Tuning a nanobody against a Mycobacteroides NlpC/P60 protein

The starting design is a nanobody that meets its target, an NlpC/P60 domain-containing protein from Mycobacteroides, mainly through its CDR2 and CDR3 loops. Every structure here is computed, and every rise, fall or tie in affinity is an estimate rather than a measurement.

Target sequence: MAAVGSVGGGGGGGGPLSGDLQSRLDQFVSQTAGKVEYAWGGGHDPNRPGMSQGVHDYGVADSFGDYKKQGVDCSGFTRWAYSAVTGNDVLGASTSQSQYSSGSSVSAPRSMDLAFPPSAFSGNGGPHHVQLYVGNGMIAEAPESGQTVRVRPVTPGTVFRRFLSEAA

Starting nanobody: EVQLAESGGGLVEPGGSLRLSCAASGRTFGIYAMGWGRQAPGKQRELVATITSGGRTAYVDSVKGRFTISRDNAKNTVYLQMNSLKPEDTAVYYCNAVLGDDSGWYEESWGQGTQVTVSS

Folding the sequences together gives this model.
């Protein structure tokens, strides 16, 4: 496969994002944007990434019916993207805070970098939201209950975390 | 953390109206999803009305058409307009605030509550 030959697999390998990985990312975004619902608790099955049935929050998410949906929350979407694009469950069943603290800081985004807009840091204890940088100044995200995965421009002040290593 | 203070509860006859207010302090109000829960004696608390940071609302069936949640971000306040009140609406009403879109990492706060009593 071209991805094997030009870039190591996800998670464990190094190198710049290859054209093959970018093509897989573009396909993943086209297959999810406007089609996959945000669902509170979705995407956090310990053994497999991807859509899952939402869970009760006994609050806002319940009022939008998330527990009846198959979907992802914000960190479940980024986890799914990494698995779908790289073939490996790089992020695991992790939270936006864990994804933020585990990645390498970068000043200029590259496709697959995790993106954390300023509004994600308005609470205590680290970020409560995460997005996926998909190139050309755009992010993809599972935004909130009642919406689907969407593509939006990067918000000024967004910080990035990198999980895919470079290779010579 | 956000601190929440409810007001506007009281005694009202069936068919009457009340407007509850919840003042929020300590953090920027506009980024929170807000809600009103209630707890009747011997029952579990139930969330009856919610409003997202973007202004989308949802209600449980028992209050739909009678209760209206709204927010005024300039005043850091969320309101519950309760019309056509029934004895079964008698409860302590609590304001709720939630920050975060990650089920594994979010912040939640509840106020101390305001009593609503509907009786003749």
């Amino acid at each position: 496969m071209a991805a094997v030959g030009s870039v190591g697999g996800g998670g464990g390998g190094g190198g710049p994002l290859s054209g093959d990985l970018q093509s897989r990312l573009d396909q993943f975004v086209s297959q999810t944007a406007g089609k996959v619902e945000y669902a509170w608790g979705g995407g956090h099955d310990p053994n497999r990434p991807g859509m899952s049935q939402g869970v009760h929050d006994y609050g806002v998410a319940d009022s939008f019916g998330d527990y009846k949906k198959q979907g992802v929350d914000c960190s479940g979407f980024t986890r799914w993207a990494y698995s779908a694009v790289t073939g490996n469950d790089v992020l695991g069943a992790s939270t936006s805070q864990s994804q933020y603290s585990s990645g390498s800081s970068v000043s200029a985004p590259r496709s697959m970098d995790l993106a954390f807009p300023p509004s994600a840091f308005s609470g205590n204890g680290g970020p409560h939201h995460v997005q996926l940088y998909v190139g050309n100044g755009m992010i993809a995200e599972a935004p909130e209950s009642g919406q689907t995965v969407r593509v939006r421009p990067v918000t000024p002040g967004t910080v990035f975390r990198r999980f895919l290593s470079e290779a010579a | 953390e956000v601190q929440l203070a409810e007001s506007g509860g009281g005694l009202v006859e069936p068919g009457g109206s009340l407007r509850l207010s919840c003042a929020a302090s300590g953090r920027t109000f506009g980024i929170y999803a807000m809600g009103w829960g209630r707890q009747a004696p011997g029952k579990q608390r139930e969330l009856v009305a919610t409003i997202t940071s973007g202004g989308r609302t949802a209600y449980v069936d028992s209050v739909k058409g009678r209760f209206t949640i709204s927010r005024d971000n300039a005043k850091n306040t969320v309101y519950l307009q309760m019309n056509s009140l029934k004895p079964e609406d008698t409860a302590v009403y609590y304001c709720n605030a939630v920050l975060g879109d990650d089920s594994g990492w979010y912040e939640e706060s509840w106020g101390q509550g305001t009593q609503v009593t509907v009786s003749s």

Residues are numbered sequentially along each chain, without an antibody numbering scheme. CDR3 lies against the target's Trp40, Cys74 and His128, with binder Asp102 hydrogen bonding to target Ser75 and Ser96. CDR2 covers target Ser63 and Phe64 and forms a salt bridge to Glu144, while CDR1 touches Val60 and Ser122. Each candidate carries substitutions in the nanobody and is compared with the reference, the best design so far.

1. Problem: What does Tyr106Arg do in CDR3? Solution: Predicted affinity increases, and this candidate becomes the reference. The tyrosine rested against target Trp40, whereas arginine hydrogen bonds to the backbone of target Asp57. Reaching that residue may help, though contacts also shift elsewhere, with binder Gly54 gaining a backbone bond to target Glu144.

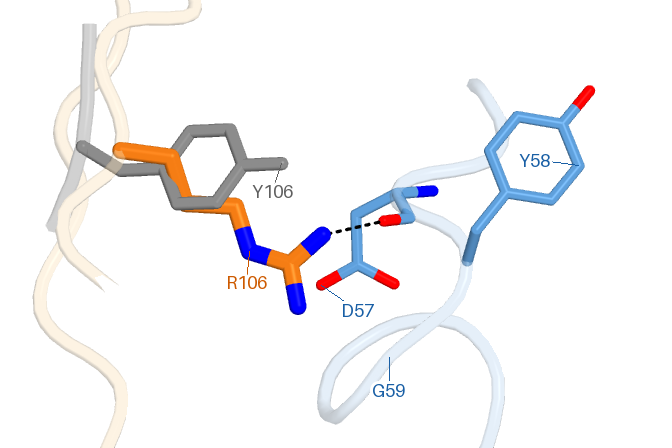
Tyr106Arg near target Asp57, Tyr58 and Gly59, with the old binder overlaid on the new pose (old side chain gray, new orange, target residues blue). Throughout, dashed lines are the polar contacts of just the one model drawn; the discussion ignores those that don't recur across predictions.

2. Problem: How does Gly54Arg fare in CDR2? Solution: Predicted affinity decreases sharply. Glycine's backbone bonded to target Glu144, but with arginine the complex cannot be modelled reliably. The loop may need glycine's small size or flexibility here.

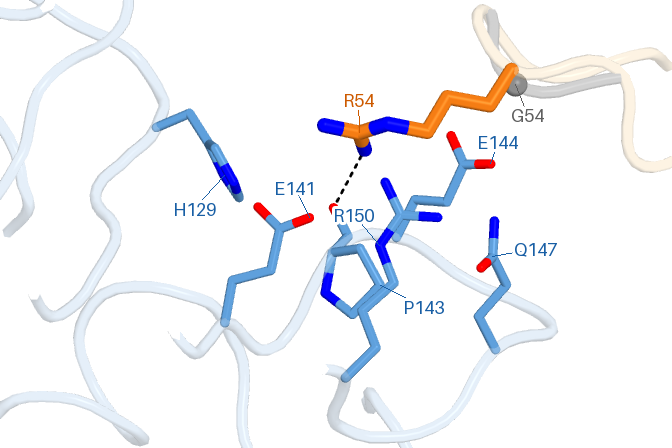
Gly54Arg with target Pro143, Glu144, Gln147 and Arg150.

3. Problem: What follows from Asp101Arg, a charge reversal in CDR3? Solution: Predicted affinity increases greatly, giving a new reference. Aspartate touched target His128 and hydrogen bonded to Gln97. Arginine forms a salt bridge with target Glu144, bonds to the Pro143 backbone and lies along Cys74 and His129, while its own backbone bonds to Tyr38, Cys74 and His128. A long, positive side chain probably suits this acidic spot much better than a short, negative one.

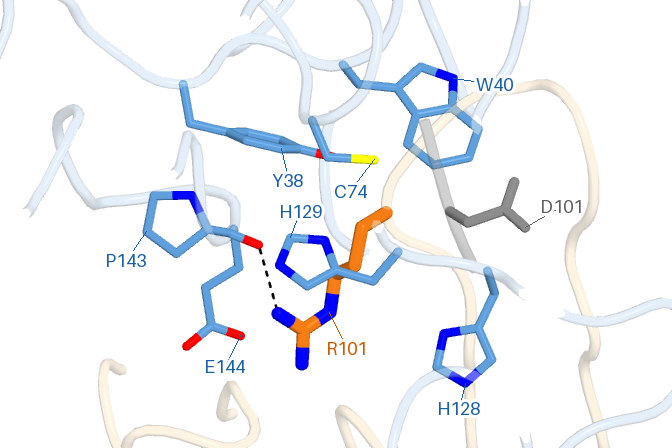
Asp101Arg with target Cys74, His128, Pro143 and Glu144, the old binder overlaid on the new pose.

4. Problem: What is the effect of Ser53Lys in CDR2? Solution: Predicted affinity decreases steeply. Serine hydrogen bonded to target Glu144, which lysine only grazes despite its opposite charge. A short hydroxyl side chain seems better placed for this bond.

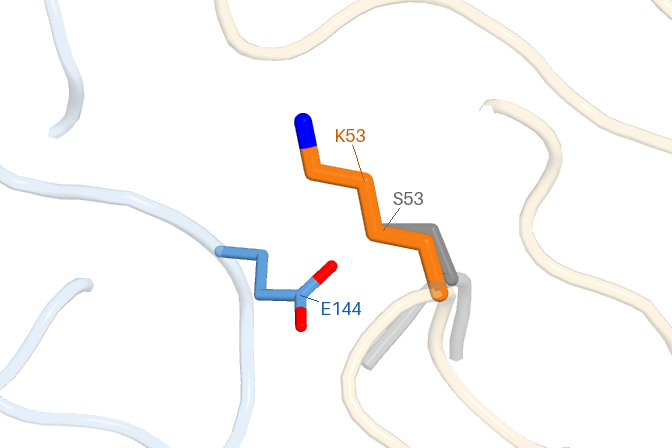
Ser53Lys beside target Glu144.

5. Problem: How does CDR3 respond to Asp102Glu/Ser103Asp? Solution: There is a large decrease in predicted affinity, and no dependable binding arrangement emerges. In the reference, Asp102 bonds to target Ser75 and Ser96, and Ser103 touches Trp40. Extra length or extra negative charge near target Asp73 could be responsible, but the substitutions cannot be judged separately.

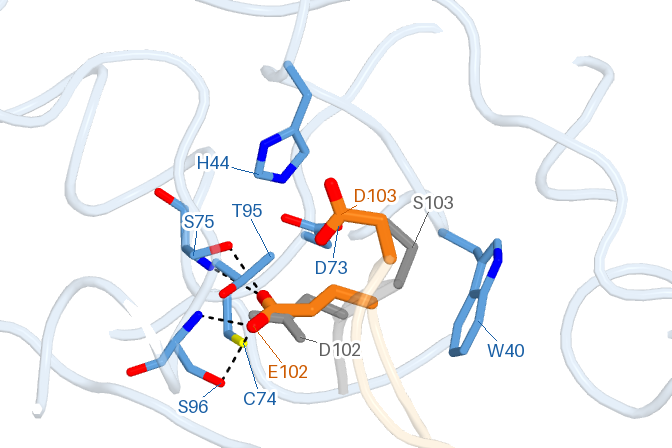
Asp102Glu/Ser103Asp with target Trp40, Asp73, Ser75 and Ser96.

6. Problem: What about Asp102Tyr on its own? Solution: Predicted affinity decreases heavily, and the nanobody's placement becomes uncertain. An aromatic ring probably cannot fit where the compact carboxylate sits, against target Asp73 and Cys74 and bonded to Ser75 and Ser96.

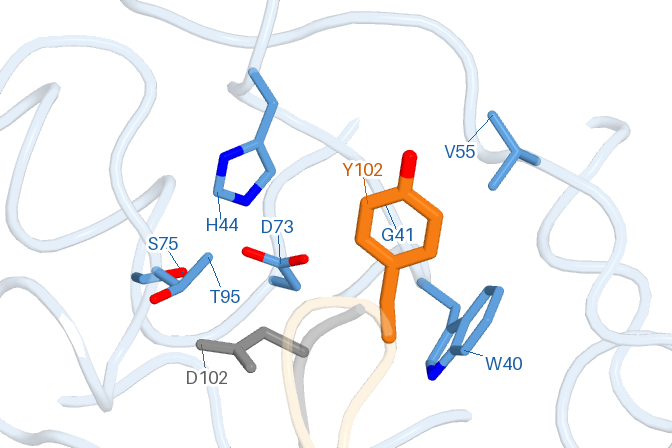
Asp102Tyr with target Trp40, Asp73, Ser75 and Thr95.

7. Problem: What happens next door with Ser103Asn? Solution: Predicted affinity is essentially unchanged, so the reference stays. Both small, polar side chains lean on target Trp40, and asparagine finds no new partner.

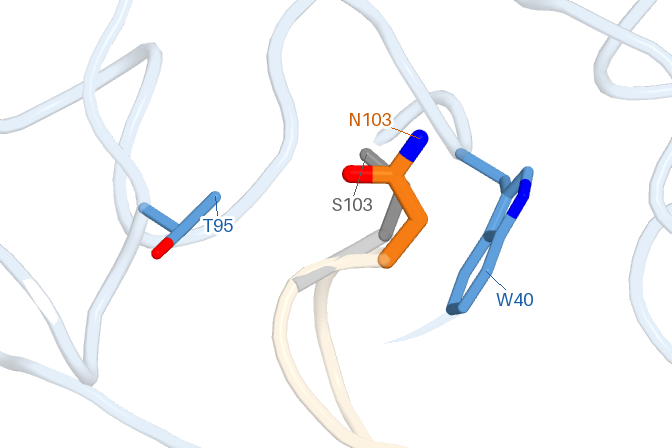
Ser103Asn with target Trp40 and Thr95.

8. Problem: How does Arg101Tyr compare with the reference? Solution: Predicted affinity decreases markedly. Tyrosine keeps the backbone bonds to target Tyr38 and His128 and still touches His129 and Glu144. It loses the salt bridge, the Pro143 bond and the hold on Cys74, suggesting that bulk cannot replace arginine's charge and hydrogen bond donors.

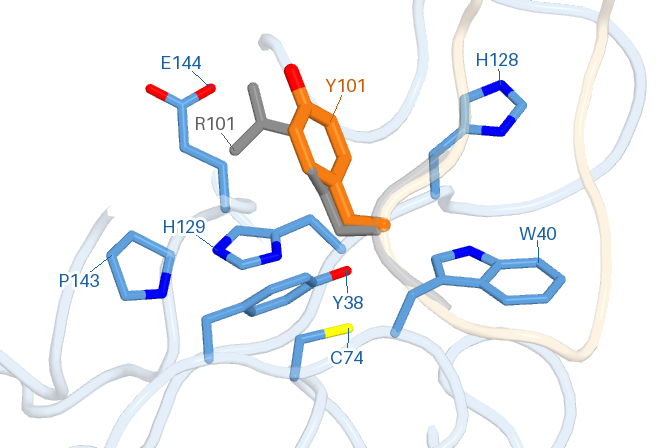
Arg101Tyr with target Cys74, His128, His129, Pro143 and Glu144.

9. Problem: What does Ser53Tyr do in CDR2? Solution: The result is a large decrease in predicted affinity. Like lysine, tyrosine gives up the hydrogen bond to target Glu144 and hardly reaches it. Binder Tyr32 gains contacts, but Arg101 loses target Cys74, so the larger residue may disturb neighbouring loops too.

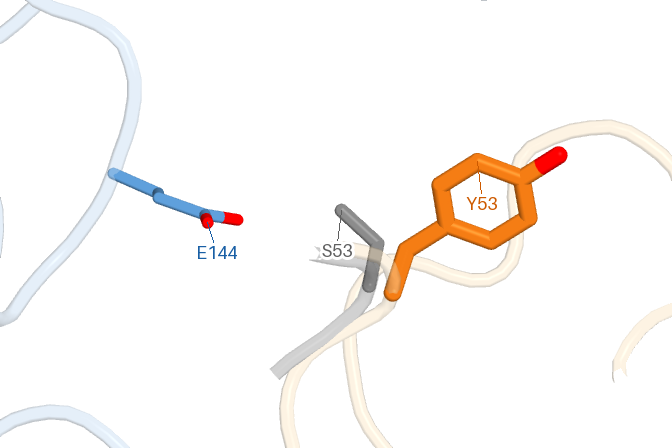
Ser53Tyr beside target Glu144.

10. Problem: What comes of Arg106Tyr, which restores the starting residue? Solution: Predicted affinity holds about level, and arginine is retained. In the current reference, arginine touches target Trp40 and forms a salt bridge with Asp57. Tyrosine now reaches both residues as well, so the salt bridge itself appears dispensable.

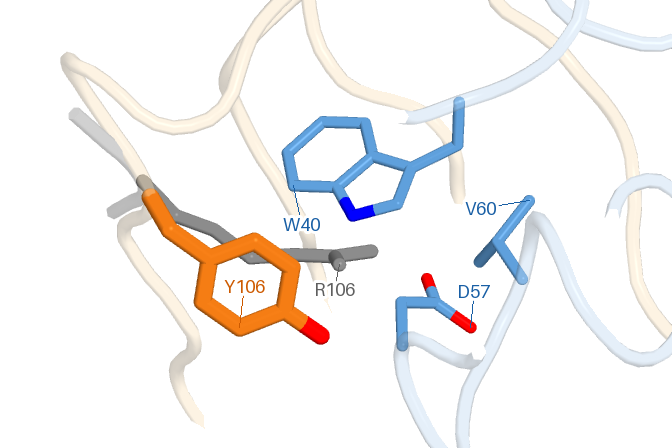
Arg106Tyr with target Trp40, Asp57 and Val60.

11. Problem: And Arg106Asn at the same position? Solution: Predicted affinity decreases. Asparagine stays against target Trp40 but loses Asp57, which the starting tyrosine also failed to touch. Taken together, the variants suggest that reaching Asp57 matters more than charge.

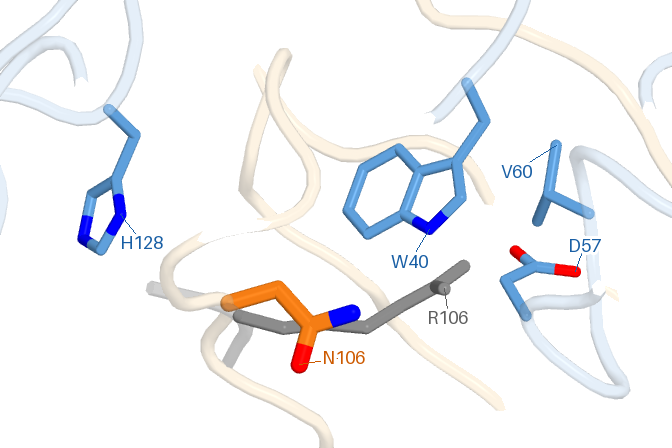
Arg106Asn with target Trp40, Asp57 and Val60.

12. Problem: How does Ala58Leu fare in CDR2? Solution: Predicted affinity decreases sharply, with no trustworthy model of the complex. Alanine sits against target Ser63 and Phe64, on a helix that may leave too little room for leucine.

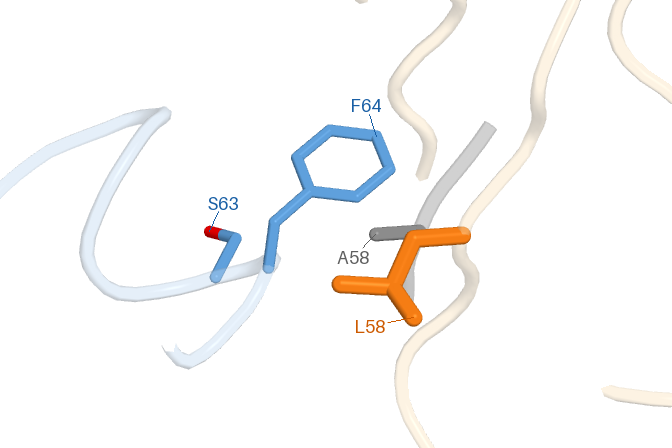
Ala58Leu with target Ser63 and Phe64.

13. Problem: What does Asp102Gln change in CDR3? Solution: Predicted affinity decreases. Glutamine keeps the bonds to target Ser75 and the Ser96 backbone and adds contact with Thr95 and His128, but loses the bond to the Ser96 side chain. Binder Arg101 also slips from its close contacts with target Cys74 and Glu144. The longer amide seems only a partial mimic of aspartate.

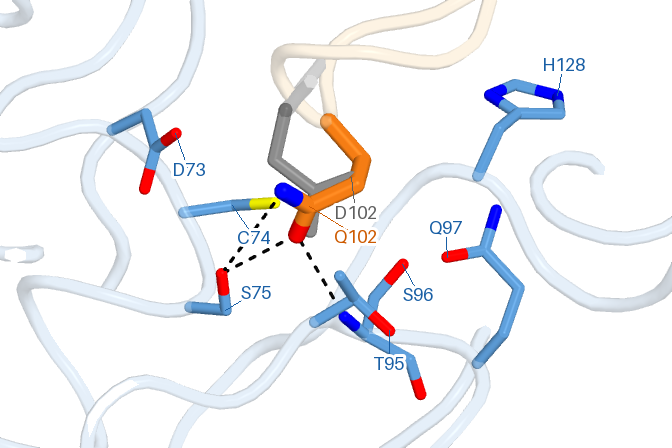
Asp102Gln with target Cys74, Ser75, Ser96 and His128.

14. Problem: What is the effect of Leu99Arg in CDR3? Solution: A large decrease in predicted affinity follows. Arginine keeps leucine's contact with target His128 and adds bonds to the backbone of Ser119, Ala120 and Phe121, while binder Trp105 loses its bond to target Asn124. These contacts do not readily explain so large a drop.

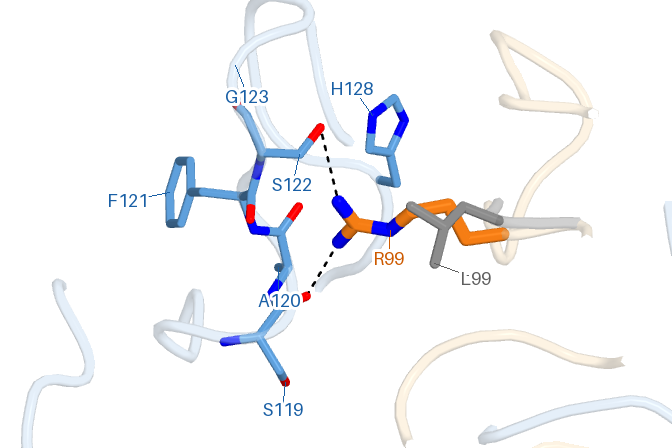
Leu99Arg with target Ser119, Ala120, Phe121 and His128.

15. Problem: What does Ala33Trp do in CDR1? Solution: Predicted affinity barely moves, and alanine stays. Alanine touched only target Val60, whereas tryptophan also reaches Tyr38, Trp40 and Ser145 and hydrogen bonds to Glu144. Losses elsewhere, including binder Val98's contact with target Val60, may offset the gains.

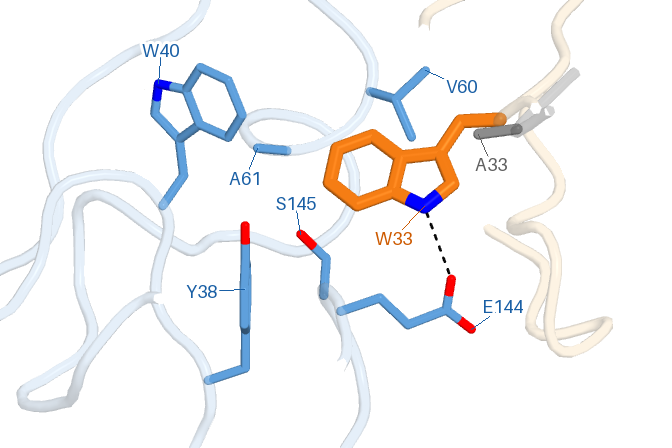
Ala33Trp with target Tyr38, Trp40, Val60 and Glu144.

16. Problem: How does Asp102Leu fare in CDR3? Solution: Predicted affinity decreases steeply, and the binding arrangement is left in doubt. Leucine resembles aspartate in shape, but its side chain cannot hydrogen bond to target Ser75 or Ser96, which points to a need for polarity here.

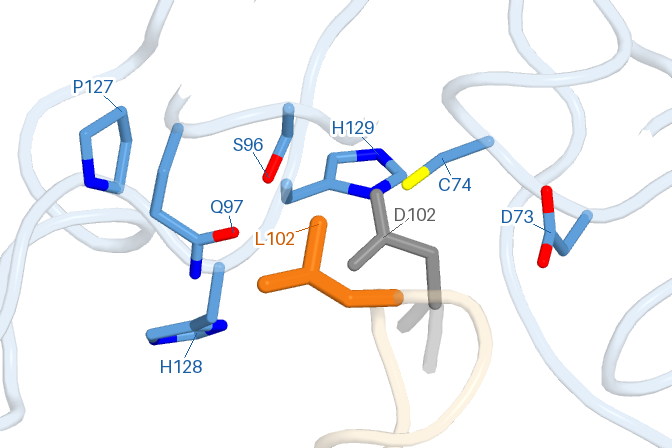
Asp102Leu with target Asp73, Cys74, Ser96 and His128.

17. Problem: What results from Ala58Thr/Ser103Arg, spanning CDR2 and CDR3? Solution: Predicted affinity increases, and both substitutions enter the reference. Threonine keeps alanine's contacts with target Ser63 and Phe64. Arginine keeps serine's contact with target Trp40 and extends to Gly41 and Val55. Wider coverage may help, but neither substitution is tested alone, so neither can take the credit.

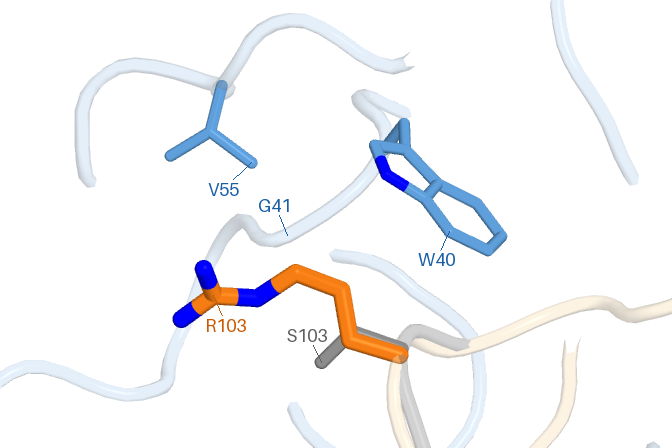
Ser103Arg with target Trp40, Gly41 and Val55.

18. Problem: How does CDR3 respond to Leu99Phe/Gly100His? Solution: Predicted affinity decreases greatly. Phenylalanine touches target His128, as leucine did. Where glycine only brushed target Trp40 and His128, histidine presses against Trp40 and Ala61 and bonds to Asp57. However, binder Arg101 loses its backbone bonds to target Cys74 and His128, suggesting that added bulk from either substitution, or both, displaces the loop.

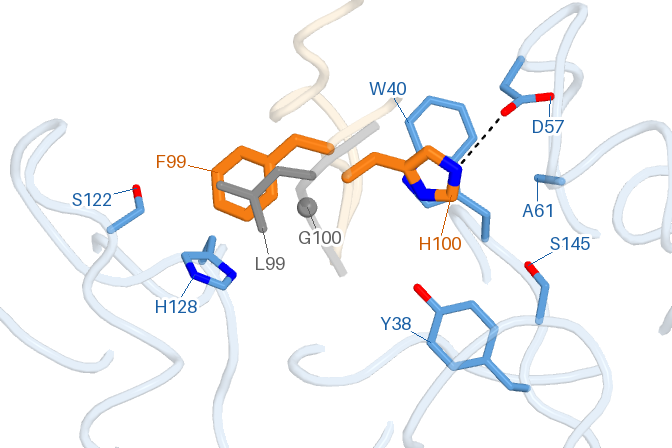
Leu99Phe/Gly100His with target Trp40, Asp57, Ala61 and His128.

The best design overall is candidate 17, which carries Ala58Thr/Asp101Arg/Ser103Arg/Tyr106Arg. Its predicted affinity is far above that of the starting design, and its interface is modelled with confidence.

Final nanobody: EVQLAESGGGLVEPGGSLRLSCAASGRTFGIYAMGWGRQAPGKQRELVATITSGGRTTYVDSVKGRFTISRDNAKNTVYLQMNSLKPEDTAVYYCNAVLGRDRGWREESWGQGTQVTVSS

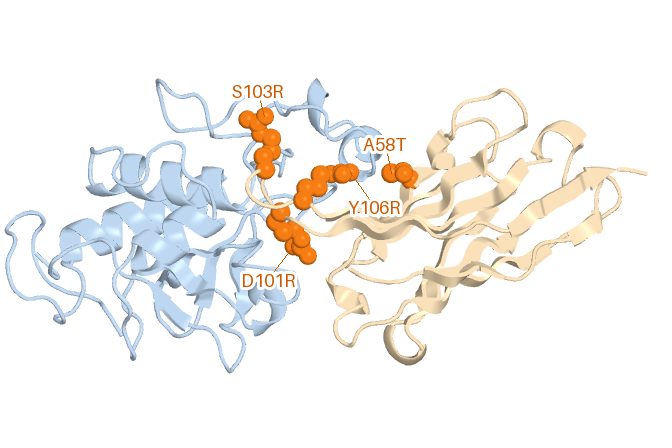
The final complex, with the target pale blue, the binder pale orange and the side chains that differ from the start as orange spheres.

What does this target want from a binder? The predictions favor a CDR3 anchored by Arg101 and Asp102. Position 101 suits a long, positive side chain beside target Pro143 and Glu144, although the final model shows close contact with Glu144 rather than a salt bridge. Position 102 suits a short carboxylate bonded to target Ser75 and Ser96. Binder residue 106 does best when it spans target Trp40 and Asp57, and Trp105 covers the target loop from Gly123 to His128.

In CDR2, the predictions favor Ser53 and Gly54 against target Glu144, and a small residue at 58 against Ser63 and Phe64, with Thr58 favored in combination with Arg103. They argue against large side chains at binder positions 53, 54 and 58, any of the tested replacements for Arg101 or Asp102, and the bulkier versions of Leu99 and Gly100 tried here. Extra contacts alone do not ensure higher predicted affinity, especially when they loosen Arg101's hold on the target.